# Fitting a minibinder to a PadR family regulator

A histidine, whose ring can both cover a neighboring side chain and form hydrogen bonds, sits on a helix of our target, a bacterial PadR family transcriptional regulator. Facing it is a two-helix, 69-residue minibinder. Every structure and outcome here is a computer's prediction, not a laboratory measurement.

Target sequence: MSVRDALTGVLTLGPTYGHQLLFELHTRLPHRAVVNPGQVYATLNRVRASGGIIDGGVTETNLPLYKLTSDGQRDAHAWLRGETPIDVGDWTEVFDVVLLAFTLPHVSVEDTCYGLSEQLKTWSTVATSGDEDRHPLIATGRARHAAALQLWLDDVAHESAGPTRVTWGFNEQRPGRGRRPNLVK

Starting binder: MSKKKKKKKKKKKIIRKLIFILLDIYDKIAYKYWKAESKGKKKKAKKLLKILKILDIIYIILKAILRKV

Predicted starting complex, target first:
């Protein structure tokens, strides 16, 4: 599970505050809708302690801004390219990177899918070397998982070049000064 | 729109507004918590963390109510 990687992945859009990060997480990753503000801030504190983010200042209303460091940028982009090791046997972790990458205008989803496919090859090889992998039902289960995931990655990469890919920057979240009339007619 | 649907829509709008206010308060308390930890003020930080945990529970409750409406 990597709520950490998803949050730093969103921060590749630029600095923002925690309320915005929670909103972006929920709208970009519907499988993460149960993540609450406490989880976001606990995670941000851990990322700061590891040197991935720094204080980006505050908004005019004293909302603290979070900003990726150079190390945080490198790590977030490596994760978005599928190069950071994840548990490819866990659909939740696969969804985290693929769904987020699909929404980010600066990310090549083909690169994401390629990186995950490379991990999948390694995962299949390593998974067959453990003691639990000697059981025939575990081995066939893992083989079926790997086949299904590879087919899905192929579909995702294909769809990322087509009209179903919608990308966006930070959402307008704040109600407030009234809706600006910018109607598409 | 029936009276029942109008009342339900108004309740949803109120709950969404409460959630937005709660999250802004949360951000500000989290900022104070971060500053207290940075300055080594452990007693203040512990108190602020307790407040954040209470706000998190209220958030969960409001989100649950919103789903039901």

Each candidate edits the best binder so far, called the template, and is compared with it. Edited residues always belong to the binder.

## 1. Positions 31, 47 and 59

Tyr31 touches target Pro64, Lys47 has no steady partner, and Tyr59 rests on target Leu22, Asn36 and Pro37. Briefly, what do Tyr31 to Leu, Lys47 to Arg and Tyr59 to Trp do to predicted binding?

Result: They impair it, and the template stays.

Leu31 keeps the proline contact, Arg47 stays unengaged, and Trp59 also reaches target His26. Binder Trp34, however, loses target Asp55, which may offset that extra reach.

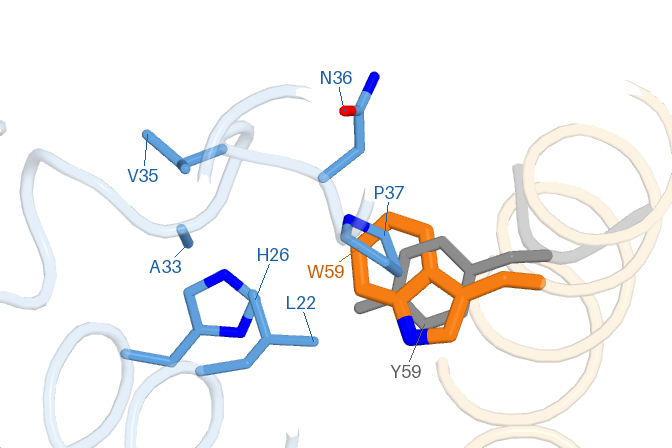
Tyr59 to Trp near target Leu22, His26, Asn36 and Pro37, with the old side chain gray, the new one orange and the target blue. Throughout, dashed lines are the polar contacts of just the one model drawn; the text follows the consensus of the predictions, so the two can differ.

## 2. Positions 27, 28 and 59

Asp27 hydrogen-bonds to target Tyr41 and the His19 backbone, while Lys28 touches target Leu63. Are Asp27 to Arg, Lys28 to Arg and Tyr59 to Phe a gain, a loss or a wash?

Result: A large predicted loss.

No reliable pose emerges. Arginine at 27 cannot accept hydrogen bonds as aspartate does, making it a plausible culprit.

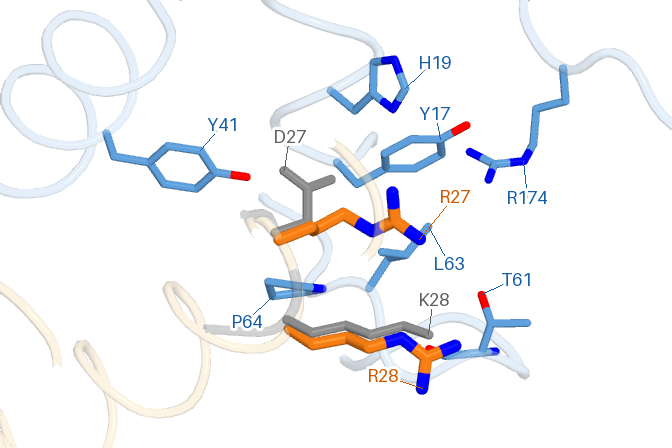
Asp27 to Arg and Lys28 to Arg, overlaid on the template's pose near target His19, Tyr41 and Leu63.

## 3. Positions 26, 27 and 59

Tyr26 lies against target Pro37 and Tyr41, beside Asp27. With Tyr26 to Phe, Asp27 to Gln and Tyr59 to Glu, would binding suffer?

Result: Yes, it is predicted to suffer badly.

The binder's placement becomes uncertain. Glutamine may be too long for position 27, and glutamate probably suits target Leu22 and Pro37 poorly.

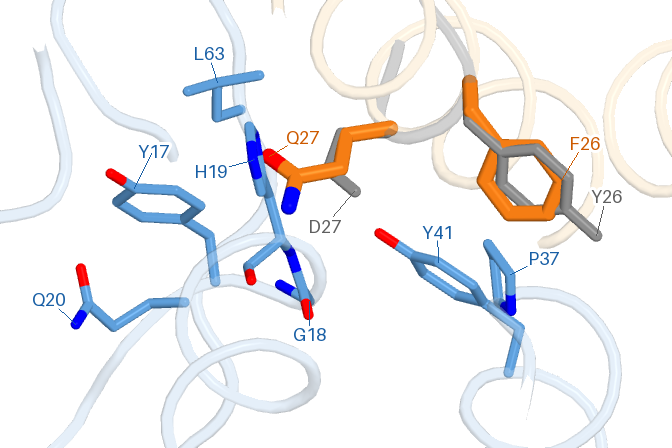
Asp27 to Gln and Tyr26 to Phe, overlaid on the template's pose near target His19, Pro37 and Tyr41.

## 4. Positions 20, 23 and 63

Phe20 meets target His19, Gln173 and Pro175. Leu23 nestles among target His19, Leu22 and Pro37, and Lys63 grazes target His26. What is the effect of Phe20 to Tyr, Leu23 to Pro and Lys63 to Asp?

Result: Strongly negative, by prediction.

No trustworthy arrangement appears. Proline lacks a backbone hydrogen to donate and could distort the first helix where it meets the target.

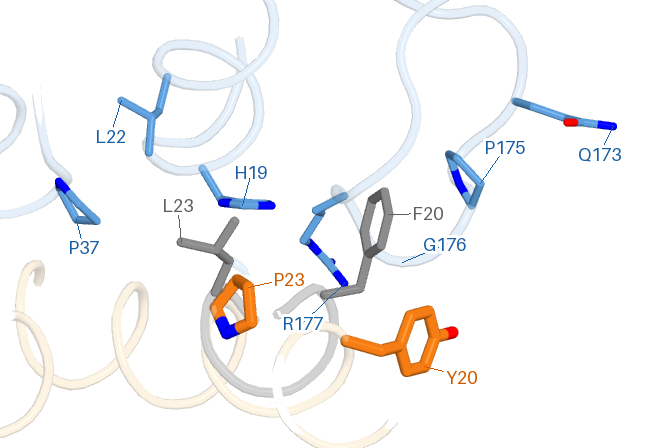
Phe20 to Tyr and Leu23 to Pro near target His19, Leu22 and Pro175.

## 5. Positions 23, 30 and 31

Ala30 sits against target Tyr41, between the patches that Leu23 and Tyr31 cover. Are Leu23 to Ile, Ala30 to Val and Tyr31 to Glu bad news?

Result: Yes, expected binding falls sharply.

The pose is unresolved. Isoleucine and valine branch close to the backbone and may fit awkwardly, while glutamate removes the ring from target Pro64.

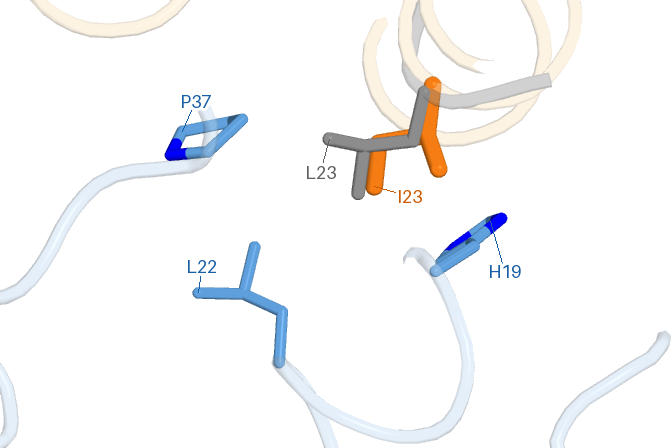
Leu23 to Ile, overlaid on the template's pose near target His19, Leu22 and Pro37.

## 6. Positions 20, 23 and 27

Phe20, Leu23 and Asp27 all touch target His19. Will Phe20 to Asn, Leu23 to Arg and Asp27 to Asn let the binder engage more strongly?

Result: No, far less strongly in the prediction.

There is no dependable pose. Replacing two hydrophobic side chains with polar ones, while removing the aspartate's charge, probably dismantles the fit around the histidine.

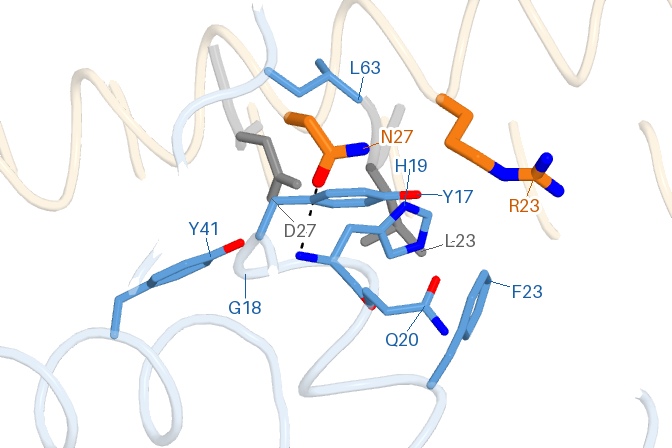
Asp27 to Asn and Leu23 to Arg near target His19, Phe23 and Tyr41.

## 7. Positions 20, 23 and 63

Phe20 and Leu23 share target His19, and Lys63 brushes target His26. How do Phe20 to Leu, Leu23 to Ile and Lys63 to Glu affect predicted binding?

Result: They impair it severely.

The binder finds no settled position. Positions 20 and 23 remain hydrophobic, so shape may matter there, although the charge reversal at 63 could also be responsible.

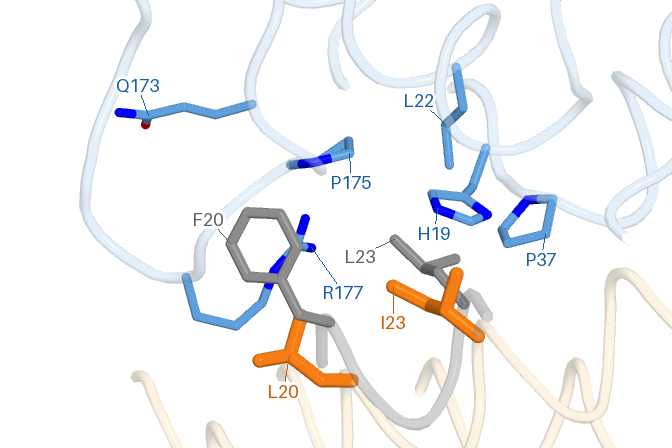
Phe20 to Leu and Leu23 to Ile near target His19, Pro37 and Pro175.

## 8. Positions 20, 28 and 30

Phe20 reaches the target's Pro175 loop, Lys28 its Leu63, and Ala30 its Tyr41. A quick check on Phe20 to Gly, Lys28 to Met and Ala30 to Ile: gain, loss or wash?

Result: A heavy computed loss.

Met28 and Ile30 keep their partners, but Gly20 only skims target His19, Pro175 and Arg177. Glycine likely costs both contact surface and helix stability.

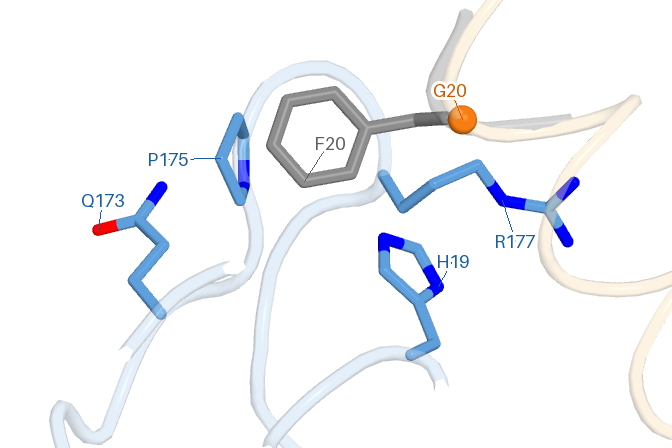
Phe20 to Gly near target His19, Gln173, Pro175 and Arg177.

## 9. Positions 23, 24 and 56

Next to Leu23, Asp24 hydrogen-bonds to target His19 and forms a salt bridge with target Arg174. Asp56 bonds to the target's Gly38 backbone. Would Leu23 to Phe, Asp24 to Glu and Asp56 to Ser hurt binding?

Result: Yes, greatly, according to the prediction.

No convincing complex forms. The larger residues may crowd the histidine, and serine may fall short of the glycine.

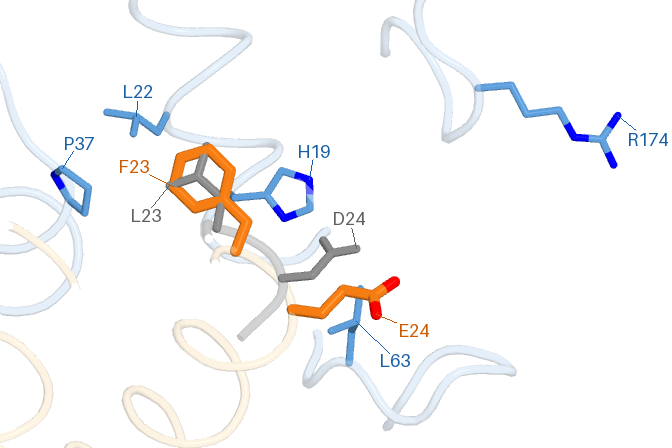
Leu23 to Phe and Asp24 to Glu near target His19, Leu22 and Arg174.

## 10. Positions 24 and 30

Asp24 links target His19 and Arg174, and Ala30 touches target Tyr41. What effect do Asp24 to Glu and Ala30 to Pro have?

Result: A strongly negative predicted effect.

Glu24 loses both partners and merely brushes target Leu63, while Pro30 still meets Tyr41. Binder Leu23 and Tyr59 leave target Leu22, and Asp27 leaves target Gly18. Such widespread loosening suggests a shifted helix, perhaps from the proline.

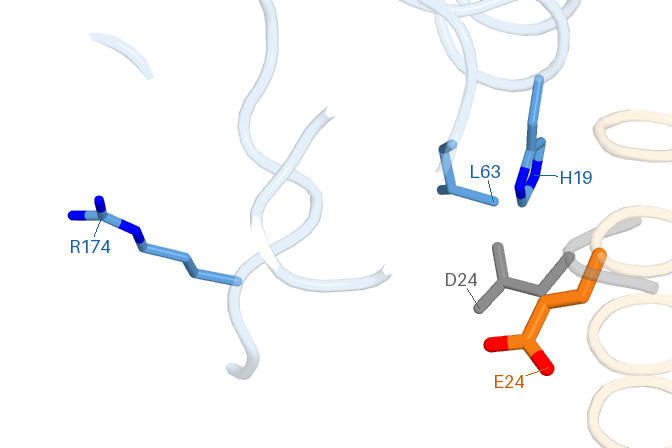
Asp24 to Glu near target His19, Leu63 and Arg174.

## 11. Positions 16 and 56

Arg16 has no steady partner, while Asp56, on the second helix, bonds to the target's Gly38 backbone. Are Arg16 to Trp and Asp56 to Asn bad news?

Result: No, predicted binding rises. Both edits enter the template.

Asn56 keeps that bond, and also touches and hydrogen-bonds to target Asn36. An amide can both donate and accept, which may explain the gain, though the edit is not tested alone. Trp16 makes no steady contact, binder Phe20 loses target His19, and Asp27 loses target Leu63.

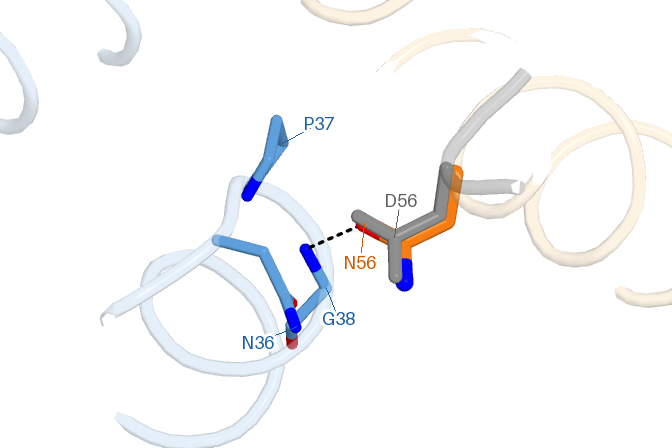
Asp56 to Asn near target Asn36, Pro37 and Gly38.

## 12. Positions 17, 20 and 31

In this template Lys17 and Phe20 lack steady partners, while Tyr31 touches target Pro64 and hydrogen-bonds to target Asp55. Will Lys17 to Glu, Phe20 to Tyr and Tyr31 to Phe strengthen engagement?

Result: No, it is predicted to be about as strong, so the template stays.

Tyr20 meets target Phe23 and Arg177 and bonds to the Pro175 backbone. Phe31 keeps its neighbors but loses the hydrogen bond, and Glu17 stays unengaged. The hydroxyl gained may balance the hydroxyl lost.

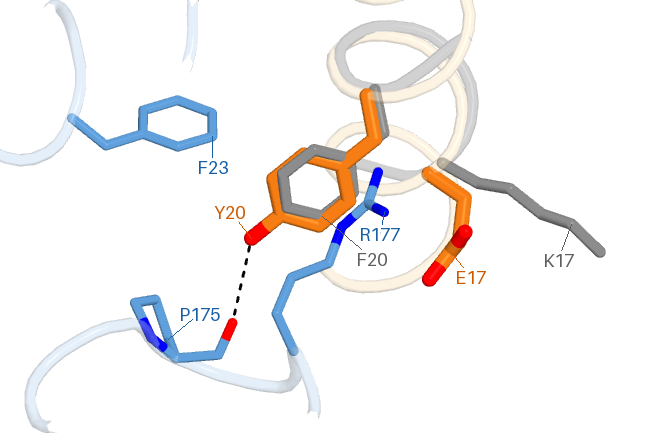
Phe20 to Tyr and Lys17 to Glu, with target Phe23, Pro175 and Arg177.

## 13. Positions 20, 34 and 63

Phe20 is still unengaged, Trp34 lies against target Arg48 and Asp55, and Lys63 grazes target His26. Briefly, what do Phe20 to Tyr, Trp34 to Arg and Lys63 to Arg do to predicted binding?

Result: They improve it, and all three carry forward.

Tyr20 touches target Phe23 and Arg174 and again bonds to the Pro175 backbone. Arg34 forms a salt bridge with target Asp55, despite the like charge of Arg48 nearby, and Arg63 hydrogen-bonds to target His26. Target Tyr41 trades binder Tyr26 and Asp27 for Tyr33 and the Ala30 backbone. The new polar links plausibly help, but we cannot divide the credit.

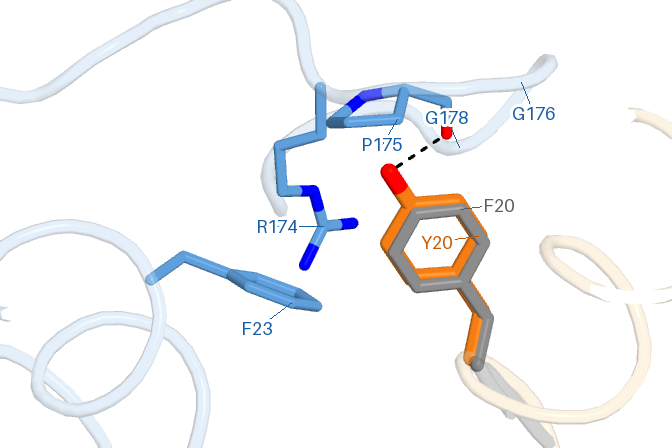
Phe20 to Tyr near target Phe23, Arg174 and Pro175.

## 14. Positions 27 and 63

Asp27 now bonds to the backbone of target Gly18 and His19, and Arg63 to target His26. Asp27 to Asn with Arg63 to Leu: gain, loss or wash?

Result: A steep predicted loss.

No reliable pose remains. Asparagine matches aspartate's size, so the negative charge may be what suits these backbone groups. Leucine's inability to bond to His26 could contribute too.

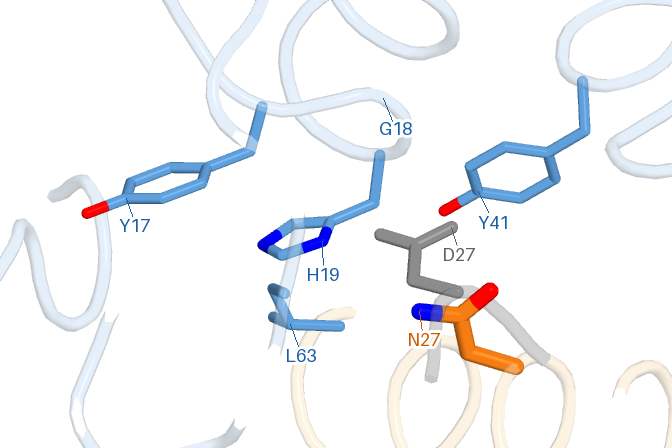
Asp27 to Asn near target Gly18, His19 and Tyr41.

## 15. Positions 27 and 56

Asp27 holds target Gly18 and His19, while Asn56 holds target Asn36 and Gly38. With Asp27 to Leu and Asn56 to Tyr, would binding suffer?

Result: Yes, the computed drop is large.

The placement is again uncertain. Leucine's side chain makes no hydrogen bonds and tyrosine is far bulkier than asparagine, so both polar anchors are probably disrupted.

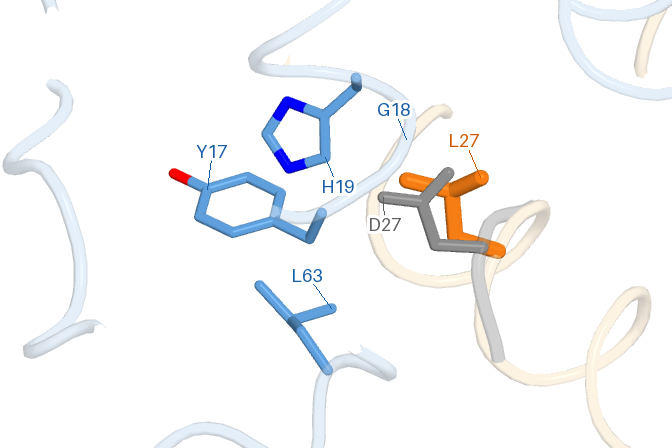
Asp27 to Leu, overlaid on the template's pose near target Tyr17, Gly18 and His19.

## 16. Positions 13, 15 and 38

Lys13 brushes target Arg177, while Ile15 and Ser38 have no steady partners. What is the predicted effect of Lys13 to Asp, Ile15 to Leu and Ser38 to Glu?

Result: Positive. This candidate becomes the template.

Asp13 and Leu15 make no steady contact, and Glu38 only grazes target Arg48. Binder Tyr26 regains target Tyr41 and bonds to the Gly38 backbone, and Asp27 gains a bond to His19 while losing one to Gly18. Tyr33 and the Ala30 backbone release Tyr41. The edited residues' contacts do not explain the gain, though less positive charge near target arginines might help.

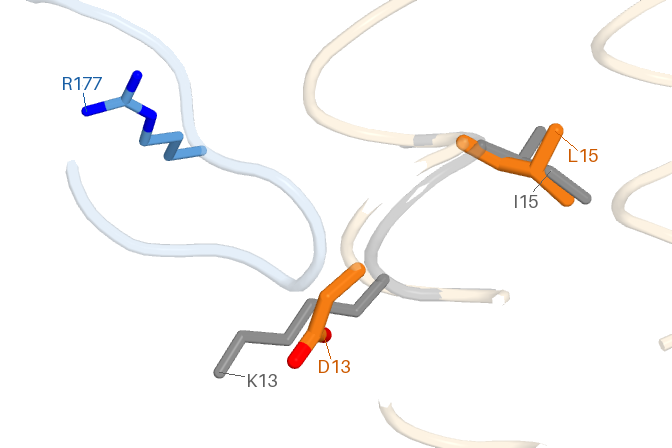
Lys13 to Asp and Ile15 to Leu, with target Arg177.

## 17. Positions 23, 31 and 34

Leu23 sits among target His19, Leu22, Phe23 and Pro37. Tyr31 covers target Pro64, and Arg34 pairs with target Asp55. Are Leu23 to Arg, Tyr31 to Glu and Arg34 to Trp bad news?

Result: Yes, predicted binding suffers greatly.

No credible pose appears. Earlier templates tolerate Trp34, so suspicion falls on the charges placed against largely nonpolar surfaces at 23 and 31.

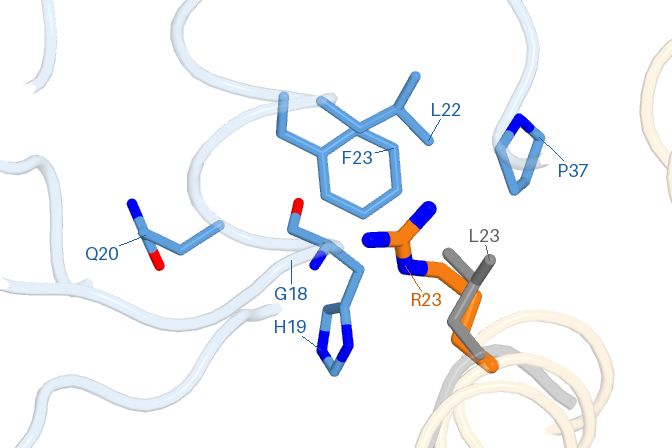
Leu23 to Arg, overlaid on the template's pose near target His19, Leu22, Phe23 and Pro37.

## 18. Positions 24, 28 and 31

Asp24 now touches target Leu63. Lys28 lies along target Asn62 and Leu63 and bonds to the Thr61 backbone, and Tyr31 meets target Pro64. Will Asp24 to Val, Lys28 to Ser and Tyr31 to Arg tighten the hold?

Result: No, the modelled hold is far weaker, and the template stays.

Arg31 keeps Pro64 and bonds to Asn62, but Val24 and Ser28 barely reach the target. Binder Trp16 and Tyr20 lose target Phe23, and Tyr26 loses its Gly38 bond. Renewed contacts with target Tyr41 apparently cannot compensate.

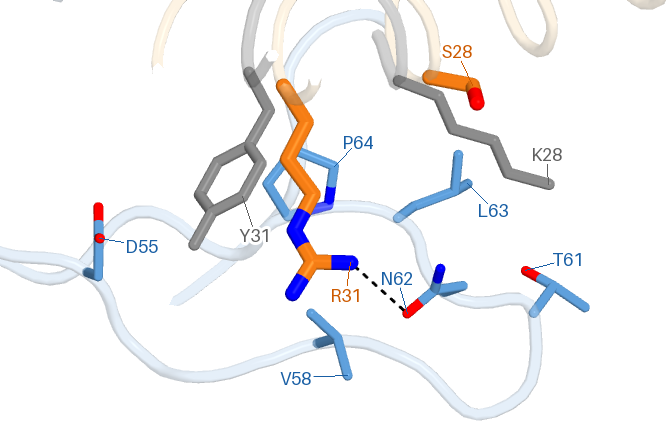
Tyr31 to Arg and Lys28 to Ser near target Thr61, Asn62, Leu63 and Pro64.

## What does this target want?

Candidate 16 is the best design, combining its edits with those of candidates 11 and 13. Its interface is confidently modelled, and its predicted binding far exceeds the starting binder's.

Final binder: MSKKKKKKKKKKDILWKLIYILLDIYDKIAYKYRKAEEKGKKKKAKKLLKILKILNIIYIILRAILRKV

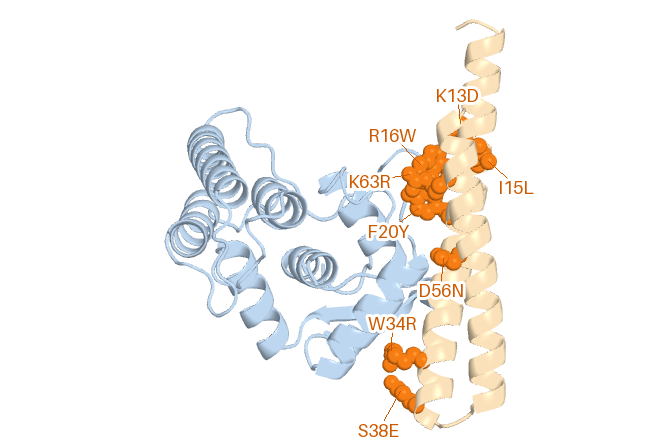
The final complex, with the target pale blue, the binder pale orange and side chains that differ from the start as orange spheres.

Around target His19, the predictions favor leucine at binder position 23 for nonpolar fit and aspartate at 27 for hydrogen bonds. Every candidate replacing either loses a reliable pose, although always with other edits present.

They also favor aromatic rings nearby: Trp16 and Tyr20 against target Phe23, Tyr26 and Tyr59 around target Pro37, and Tyr31 on target Pro64. Small Ala30 fits against target Tyr41, while Asp24 and the long Lys28 meet target Leu63. Polar partners complete the interface, with Asn56 bonding to target Asn36 and Gly38, and Arg34 and Lys35 pairing with target Asp55.

The predictions argue against proline or glycine in the first helix's binding face, charge at 23, and swaps that only look conservative, such as isoleucine at 23, glutamate at 24 or asparagine at 27.